# Reading the surface of a PaaI thioesterase

A lone tryptophan sits in a loop near the start of our target, a PaaI family thioesterase from *Bradyrhizobium*. Its broad ring borders a patch of strands rich in alanine, valine and leucine. An 80-residue minibinder lays its first helix across that patch, with a long loop and a second helix alongside.

Target sequence: MPRPGFARWLRLPADLTVVTRGLDTRFHKPASVGPIIARARVVERTERDMVVHAELVDAEGIIVADATARLRILAKR

Starting binder: EPVRIKASPEGAILLAMNYVVIDGNPEEEGPQINPPGYPNAVYEVIFPRKPSKETLERLYEGVKNVDKDLAEKIKKLIEQ

Computed backbone of the complex, before any changes:
């Protein structure tokens, strides 16, 4: 089994920005009391677009929500 | 001191996802989100310290077309 590519998040260069084109969110269960951690990974990136998936995870390690965002990469003015 | 931004559940997700793309590091998780102690009308996104003005400006641009209320809260942090 090939090792999945280790996606390295490089900080977006200062001359670039992103704008959100769409966000799809799914809530799995009501949020419990306590901190929730957001984890995000780039699922796909092209020259001009990025698809990012995020999970919100509670203190017990249970995913309470997940989301997929479609971002457009633009030159910063 | 930590910076806290109140947002809807969708707004909190949006902010966290934009932050990870802009200023994230592959070995870091996104900002911490505190839900309320009652049904989830308002979440609180917590940054351990205030993000830089540059990061806040990029967050503003990233969310303004989707969540204007959140964008205004970010703008206030930039201006303060």
């Amino acid at each position: 089994m090939p090792r999945p590519g280790f996606a390295r998040w490089l900080r977006l260069p200062a001359d670039l920005t992103v704008v959100t084109r769409g966000l799809d969110t799914r809530f799995h269960k009501p949020a419990s009391v306590g901190p929730i951690i957001a984890r995000a990974r780039v699922v796909e990136r092209t020259e001009r677009d990025m698809v990012v998936h995020a999970e919100l995870v509670d203190a017990e390690g249970i995913i309470v929500a997940d989301a997929t965002a479609r971002l457009r990469i633009l030159a910063k003015r | 001191e930590p910076v806290r931004i109140k947002a809807s559940p969708e707004g909190a997700i949006l902010l966290a996802m934009n932050y990870v793309v802009i200023d994230g590091n592959p070995e870091e998780e996104g900002p911490q989100i505190n839900p309320p102690g009652y049904p989830n009308a308002v979440y609180e996104v917590i940054f351990p310290r205030k993000p830089s003005k540059e990061t806040l400006e990029r967050l503003y641009e990233g969310v303004k077309n989707v969540d204007k209320d959140l964008a205004e809260k970010i703008k206030k942090l930039i201006e303060q």

Every structure and outcome here is computed rather than measured. A script picks the substitutions, and each mutant is built on, and compared with, the best design so far. Residues belong to the binder unless marked as the target's.

## The long loop and helix 2

Is Asn25→Lys/Pro35→Lys likely to make the binder stickier toward the target?

Prediction: Yes, likely stickier. In the loop, Pro35 rests against target Ala31 and Ile36. Lys35 keeps both, reaches target Ser32 and Val33, and forms a backbone hydrogen bond with target Gly34. Replacing proline frees the backbone and restores its NH, which may help the chains pair up. Position 25 has no lasting contact either way, though its share of the gain is untested. Both substitutions carry forward.

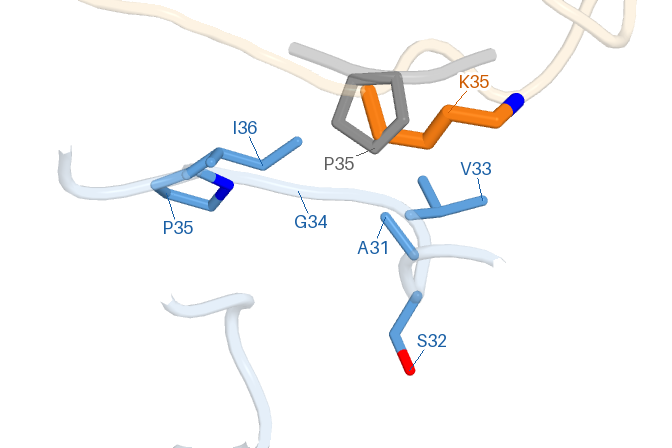
Pro35→Lys beside target residues Ala31 through Ile36, with the old side chain gray, the new one orange and the target blue. Only one of the repeated predictions is pictured each time, with dashes for its possible hydrogen bonds; some don't hold up in repeat predictions, and the text doesn't count them.

Does Asn34→Gly/Gly62→Ser sacrifice binding strength?

Prediction: Yes, strength is sacrificed. Gly34 nearly loses the loop's contact with target Gly34, and Lys35 lets go of target Val33 and Ile36. On helix 2, Ser62 keeps the backbone bonds to target Thr20 and adds contact with target Val18. A floppier loop is one plausible cause, and the mutant is dropped.

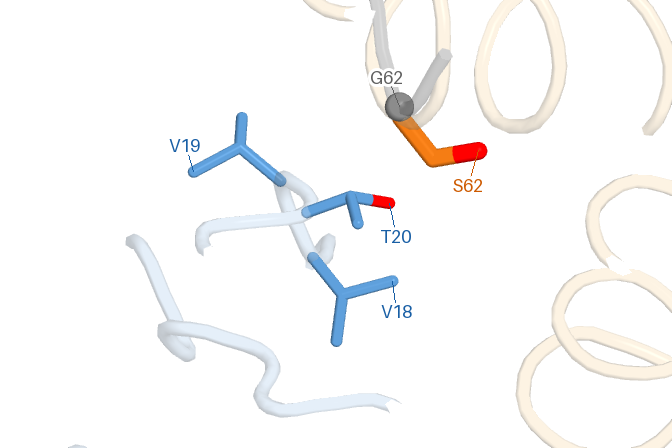
Gly62→Ser beside target Val18, Val19 and Thr20.

Does Ile33→Val/Gly62→Arg make this binder stickier to the target?

Prediction: No, far less sticky. Val33 holds target Ile36 much as isoleucine does. Arg62 meets target Val18 but loses the backbone-to-backbone bond with target Thr20, and the binder shifts, pulling Val21 off target Leu12 and Val18. Arginine may be too bulky where the backbones approach so closely. Neither substitution stays.

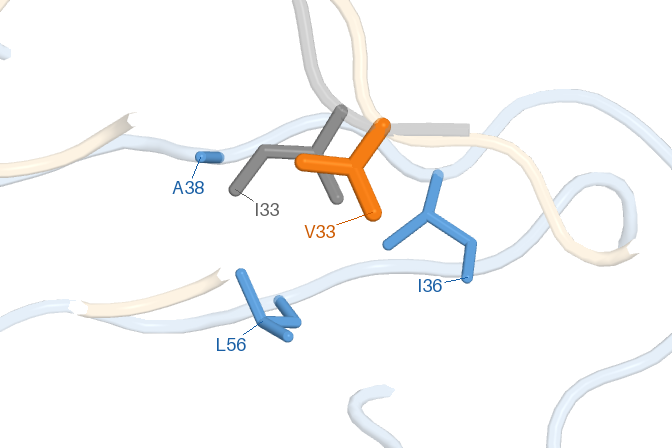
Ile33→Val with target Ile36, Ala38 and Leu56.

## Helix 1 and its neighbors

Is Glu10→Leu/Gly24→Lys likely to make the binder stickier?

Prediction: No, likely unchanged. Early in helix 1, Leu10 keeps glutamate's contact with target Phe27 and adds target Thr25. Loop position 24 only grazes target Arg11 as either residue, while Val21 stops packing against target Leu12. These small changes may cancel, and the best design so far stands.

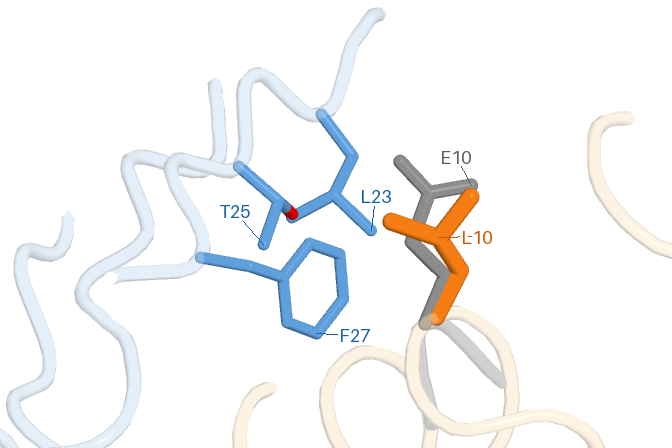
Glu10→Leu near target Leu23, Thr25 and Phe27.

Does Ile13→Leu/Leu14→Arg sacrifice binding strength?

Prediction: Yes, binding weakens. Leu13 retains target Phe27 and Leu56 and adds target Thr25, but Arg14 gives up leucine's packing against target Thr20. The binder shifts, and Asn18 loses its hydrogen bond to that threonine. A long, charged side chain probably fits poorly at 14. The pair is discarded.

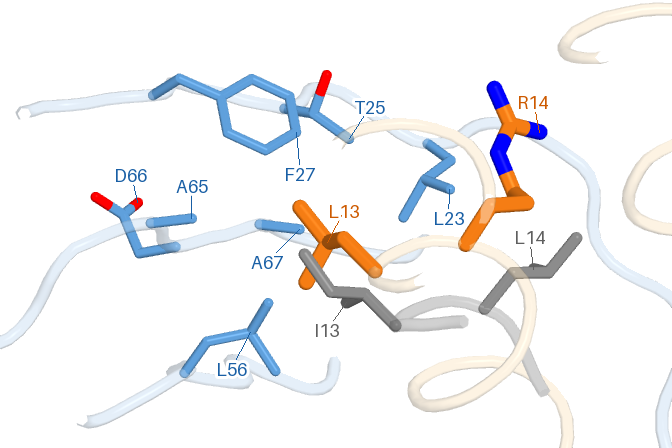
Ile13→Leu/Leu14→Arg among target Leu23, Thr25, Phe27 and Leu56.

Does Val21→Ala/Asn34→Pro make this binder stickier?

Prediction: No, far less sticky. Val21 normally nestles among target Leu12, Val18, Met50 and Leu71, while Asn34 touches target Gly34. The mutant cannot be placed reliably on the target, so there are no new contacts to read. Alanine may underfill the greasy pocket, and proline may distort the loop. Neither is kept.

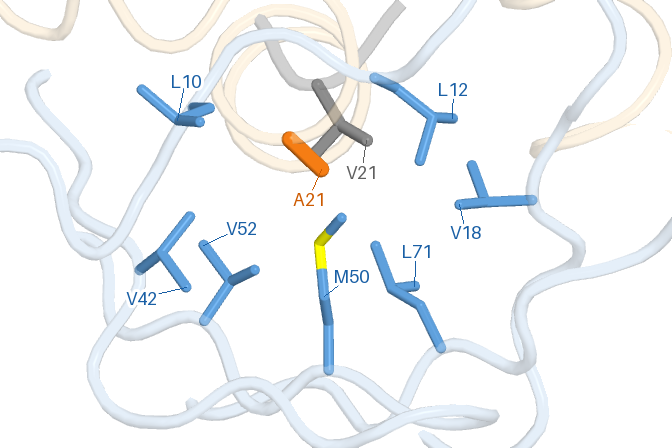
Val21→Ala with target Leu12, Val18, Met50 and Leu71.

Is Asn18→Asp/Ile33→Lys likely to make the binder stickier toward the target?

Prediction: No, likely much less sticky. Again, no trustworthy bound structure emerges. Beforehand, Asn18 hydrogen-bonds to target Thr20 and Ile33 lies against target Ile36. Aspartate lacks asparagine's side-chain donor, and lysine brings charge to a hydrophobic contact, so either could be responsible. Both are dropped.

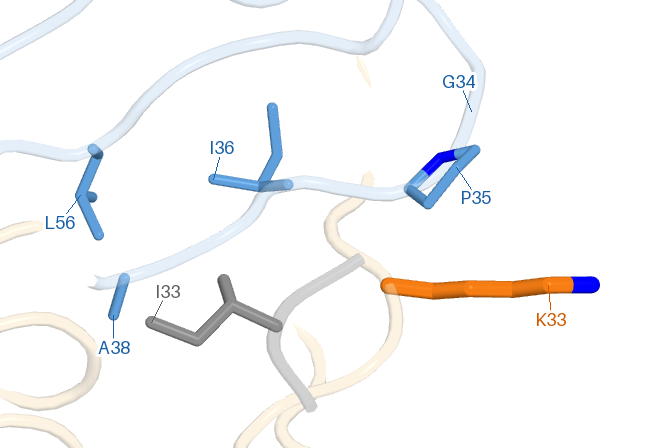
Ile33→Lys near target Ile36, Ala38 and Leu56.

Does Glu10→Arg/Met17→Ala sacrifice binding strength?

Prediction: No, strength improves. Arg10 trades glutamate's contact with target Phe27 for target Leu23, packing against it and hydrogen-bonding to its backbone. Met17 spreads over target Val52, His53, Ala54, Ala67 and Ala69, whereas Ala17 merely brushes the sheet. Meanwhile, Ile13 leaves target Phe27 for target Ala54, Asp66 and Ala67. Less bulk at 17 may let the helix settle onto this alanine-rich surface, though the two effects cannot be separated. Both substitutions carry forward.

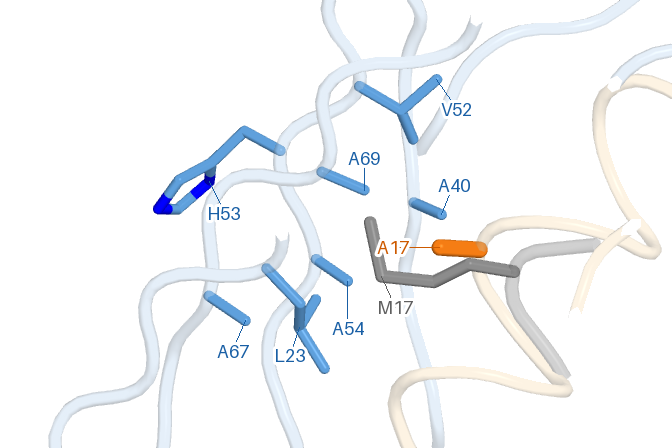
Met17→Ala over target Val52, His53, Ala54, Ala67 and Ala69.

Does Ile13→Leu/Asp23→Glu make this binder stickier to the target?

Prediction: Yes, stickier. Leu13 keeps isoleucine's partners and adds target Glu55 and Ala65. At the helix's end, Asp23 hardly reaches target Arg11, but the longer Glu23 forms a salt bridge with it. Both are kept. Leu13 also appears in an earlier, losing mutant, which suggests that its company matters: there it sits with Arg14 and Met17, here with Leu14 and Ala17.

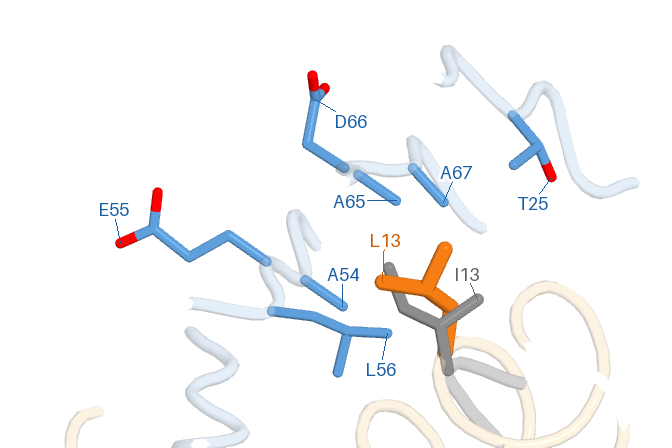
Ile13→Leu against target Ala54 through Leu56 and Ala65 through Ala67.

Is Val20→Ala/Val21→Ala likely to make the binder stickier?

Prediction: No, likely less sticky. Ala20 still touches target Ala40, but Ala21 keeps target Met50 while losing target Leu71. Unlike position 17, this end of the helix seems to need some hydrophobic bulk. Both valines stay.

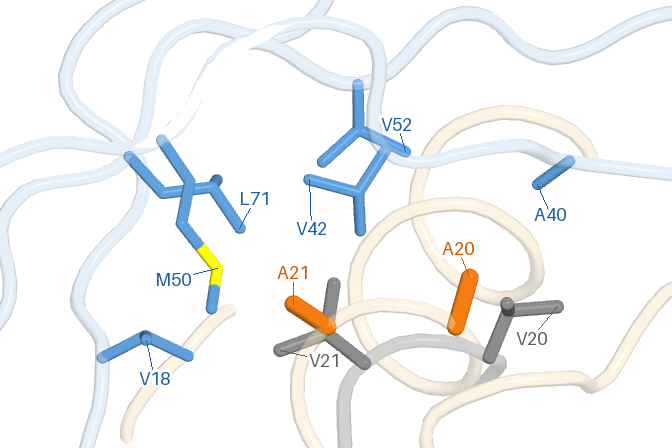
Val20→Ala/Val21→Ala near target Ala40, Met50 and Leu71.

## The loop along the target's strand

Does Asn34→Tyr/Val42→Tyr sacrifice binding strength?

Prediction: No, strength improves. By now Asn34 only skims the target, whereas Tyr34 lies against target Gly34 and Pro35. A flat aromatic ring plausibly suits the exposed backbone of glycine and the ring of proline. Position 42 has no steady partner before or after, so contacts cannot explain any part it plays. Both tyrosines carry forward.

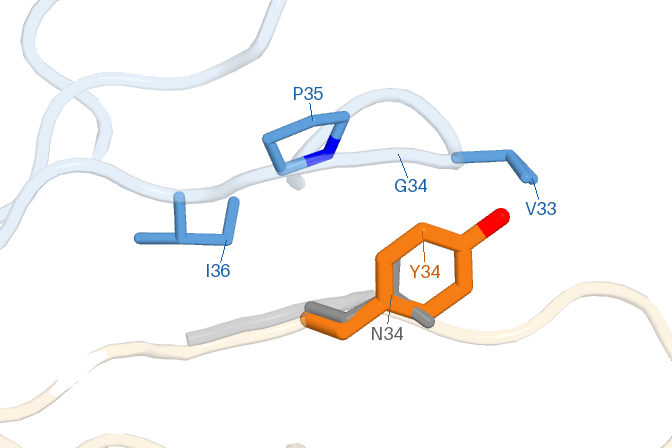
Asn34→Tyr beside target Val33, Gly34, Pro35 and Ile36.

Does Ile33→Leu/Tyr34→Ile make this binder stickier?

Prediction: No, less sticky. Leu33 preserves the contacts with target Ile36 and Ala38, but Ile34 scarcely reaches target Gly34 and Pro35. Earlier in the loop, backbone hydrogen bonds disappear between Glu28 and target Ala40, and between Gly30 and target Ala38. A local change appears to unzip a longer stretch. The mutant is set aside.

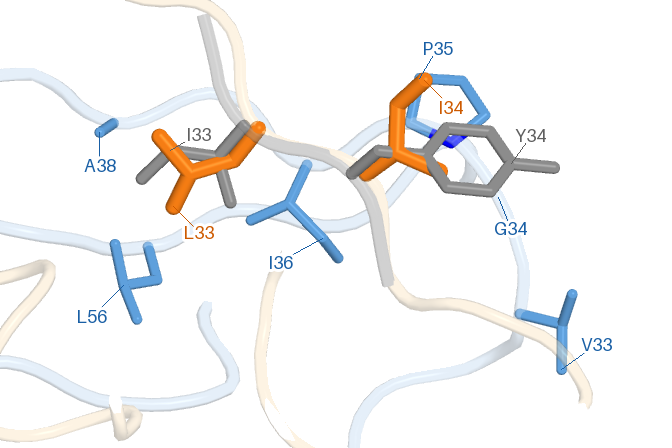
Ile33→Leu/Tyr34→Ile with target Gly34, Pro35, Ile36 and Ala38.

Is Glu23→Leu/Tyr34→Pro likely to make the binder stickier toward the target?

Prediction: No, likely much less sticky. Pro34 gives up most of tyrosine's packing, and the same backbone bonds from Glu28 and Gly30 vanish. Glu23 only grazes target Arg11 in the best design so far, as does Leu23, so no firm salt bridge is at stake. That points tentatively to proline's rigid backbone. Neither substitution is kept.

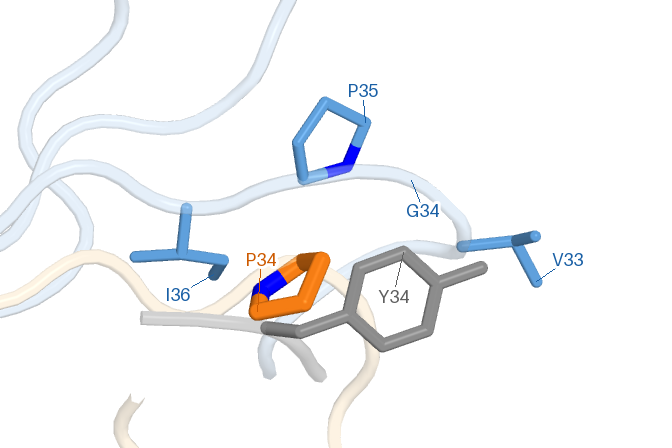
Tyr34→Pro beside target residues Val33 through Ile36.

## The faces of the two helices

Does Leu13→Ile/Leu14→Tyr sacrifice binding strength?

Prediction: Yes, a great deal of it. Of leucine's broad footprint, Ile13 retains only target Leu56 and Ala67. Tyr14 keeps target Thr20 and Leu23 and even hydrogen-bonds to the threonine, yet Ala17 loses target Val52 and Val21 loses the tryptophan, target Trp9. The new shapes may seat the whole helix less snugly. Both leucines stay.

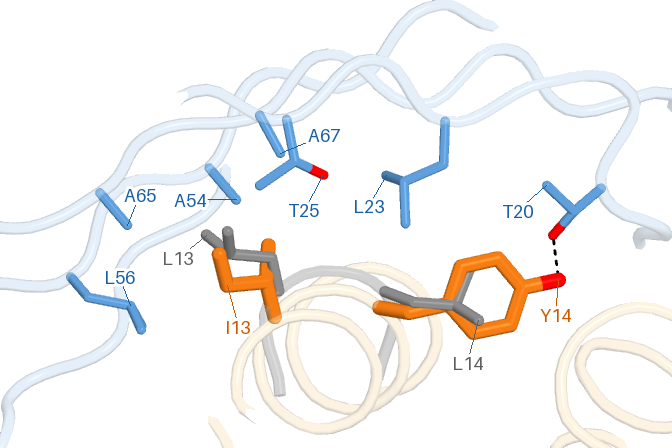
Leu13→Ile/Leu14→Tyr among target Thr20, Leu23, Leu56 and Ala67.

Does Tyr43→Met/Arg58→Val make this binder stickier to the target?

Prediction: No, less sticky. From helix 2, Arg58 hydrogen-bonds to the backbone of target Leu12, Pro13 and Leu16. Val58 cannot do this and simply touches target Thr17, while Val21 loses its bonds to target Trp9 and Leu12. On the binder's second strand, Met43 keeps target Leu56 but loses target Ala31. Arginine's bonds probably outweigh any repulsion from nearby target Lys76. The mutant is dropped.

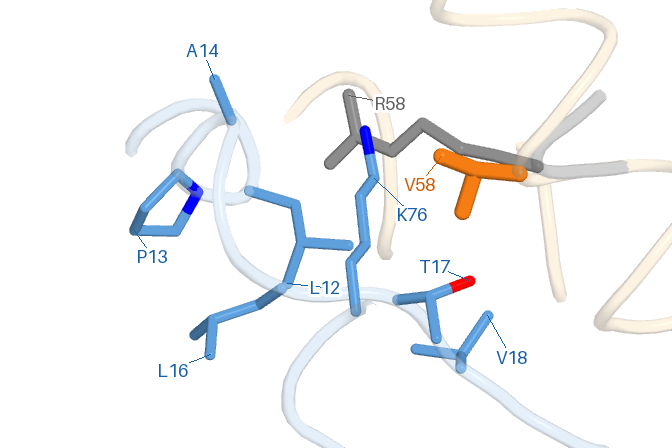
Arg58→Val near target Leu12, Pro13, Leu16, Thr17 and Lys76.

Is Leu14→Trp/Glu23→Tyr likely to make the binder stickier?

Prediction: No, likely far less sticky. Trp14 keeps target Leu23 and swaps packing against target Thr20 for a hydrogen bond. However, Asn18 loses its own bond to that threonine, and Leu13 slips off target Ala54 and Glu55. Position 23 merely exchanges a faint touch on target Arg11 for one on target Leu10, so crowding at 14 seems the likelier cause. Neither is kept.

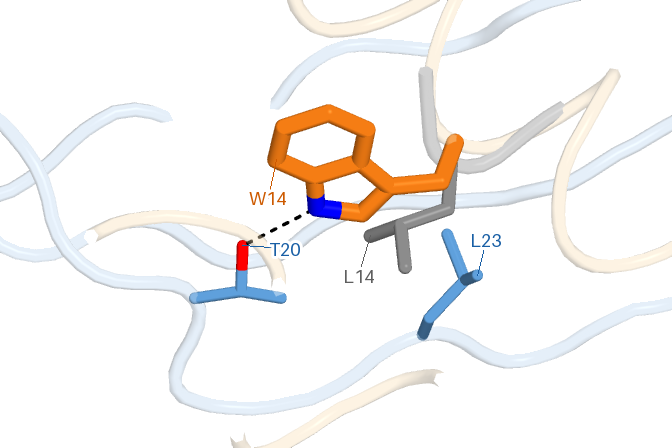
Leu14→Trp beside target Thr20 and Leu23.

## What this target wants

The best design overall carries Glu10→Arg/Ile13→Leu/Met17→Ala/Asp23→Glu/Asn25→Lys/Asn34→Tyr/Pro35→Lys/Val42→Tyr. It is predicted to bind far better than the start, with a confidently modelled interface.

Final binder: EPVRIKASPRGALLLAANYVVIEGKPEEEGPQIYKPGYPNAYYEVIFPRKPSKETLERLYEGVKNVDKDLAEKIKKLIEQ

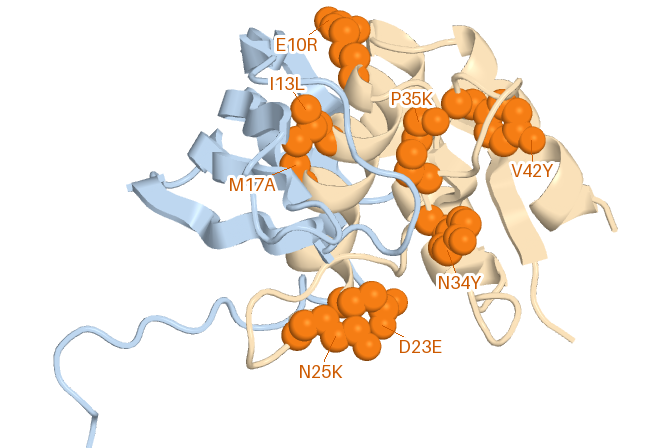
The final complex, with the target pale blue, the binder pale orange and side chains that differ from the start as orange spheres.

Because substitutions come in pairs, preferences at single positions are inferences. Along helix 1, the predictions favor nonpolar side chains sized to the surface: leucine at 13 across the sheet, leucine at 14 against target Thr20 and Leu23, a small alanine at 17, and valine at 21 among target Trp9, Met50 and Leu71. Arg10 and Glu23 accompany gains, although their polar bonds do not persist.

In the loop, they favor backbone pairing through Glu28, Gly30, Ile33 and Lys35, with hydrophobic isoleucine at 33, an aromatic ring at 34 and an available backbone NH at 35. They also favor keeping the hydrogen-bond anchors: Asn18 and tiny Gly62 at target Thr20, and Arg58 at the backbone around target Leu12.

The mutants they disfavor put arginine or large rings at 14, alanine at 21, charge at 18 or 33, glycine, isoleucine or especially proline at 34, valine at 58, or larger residues at 62. In these models, a new local contact counts for little when the helix or loop loses its grip elsewhere.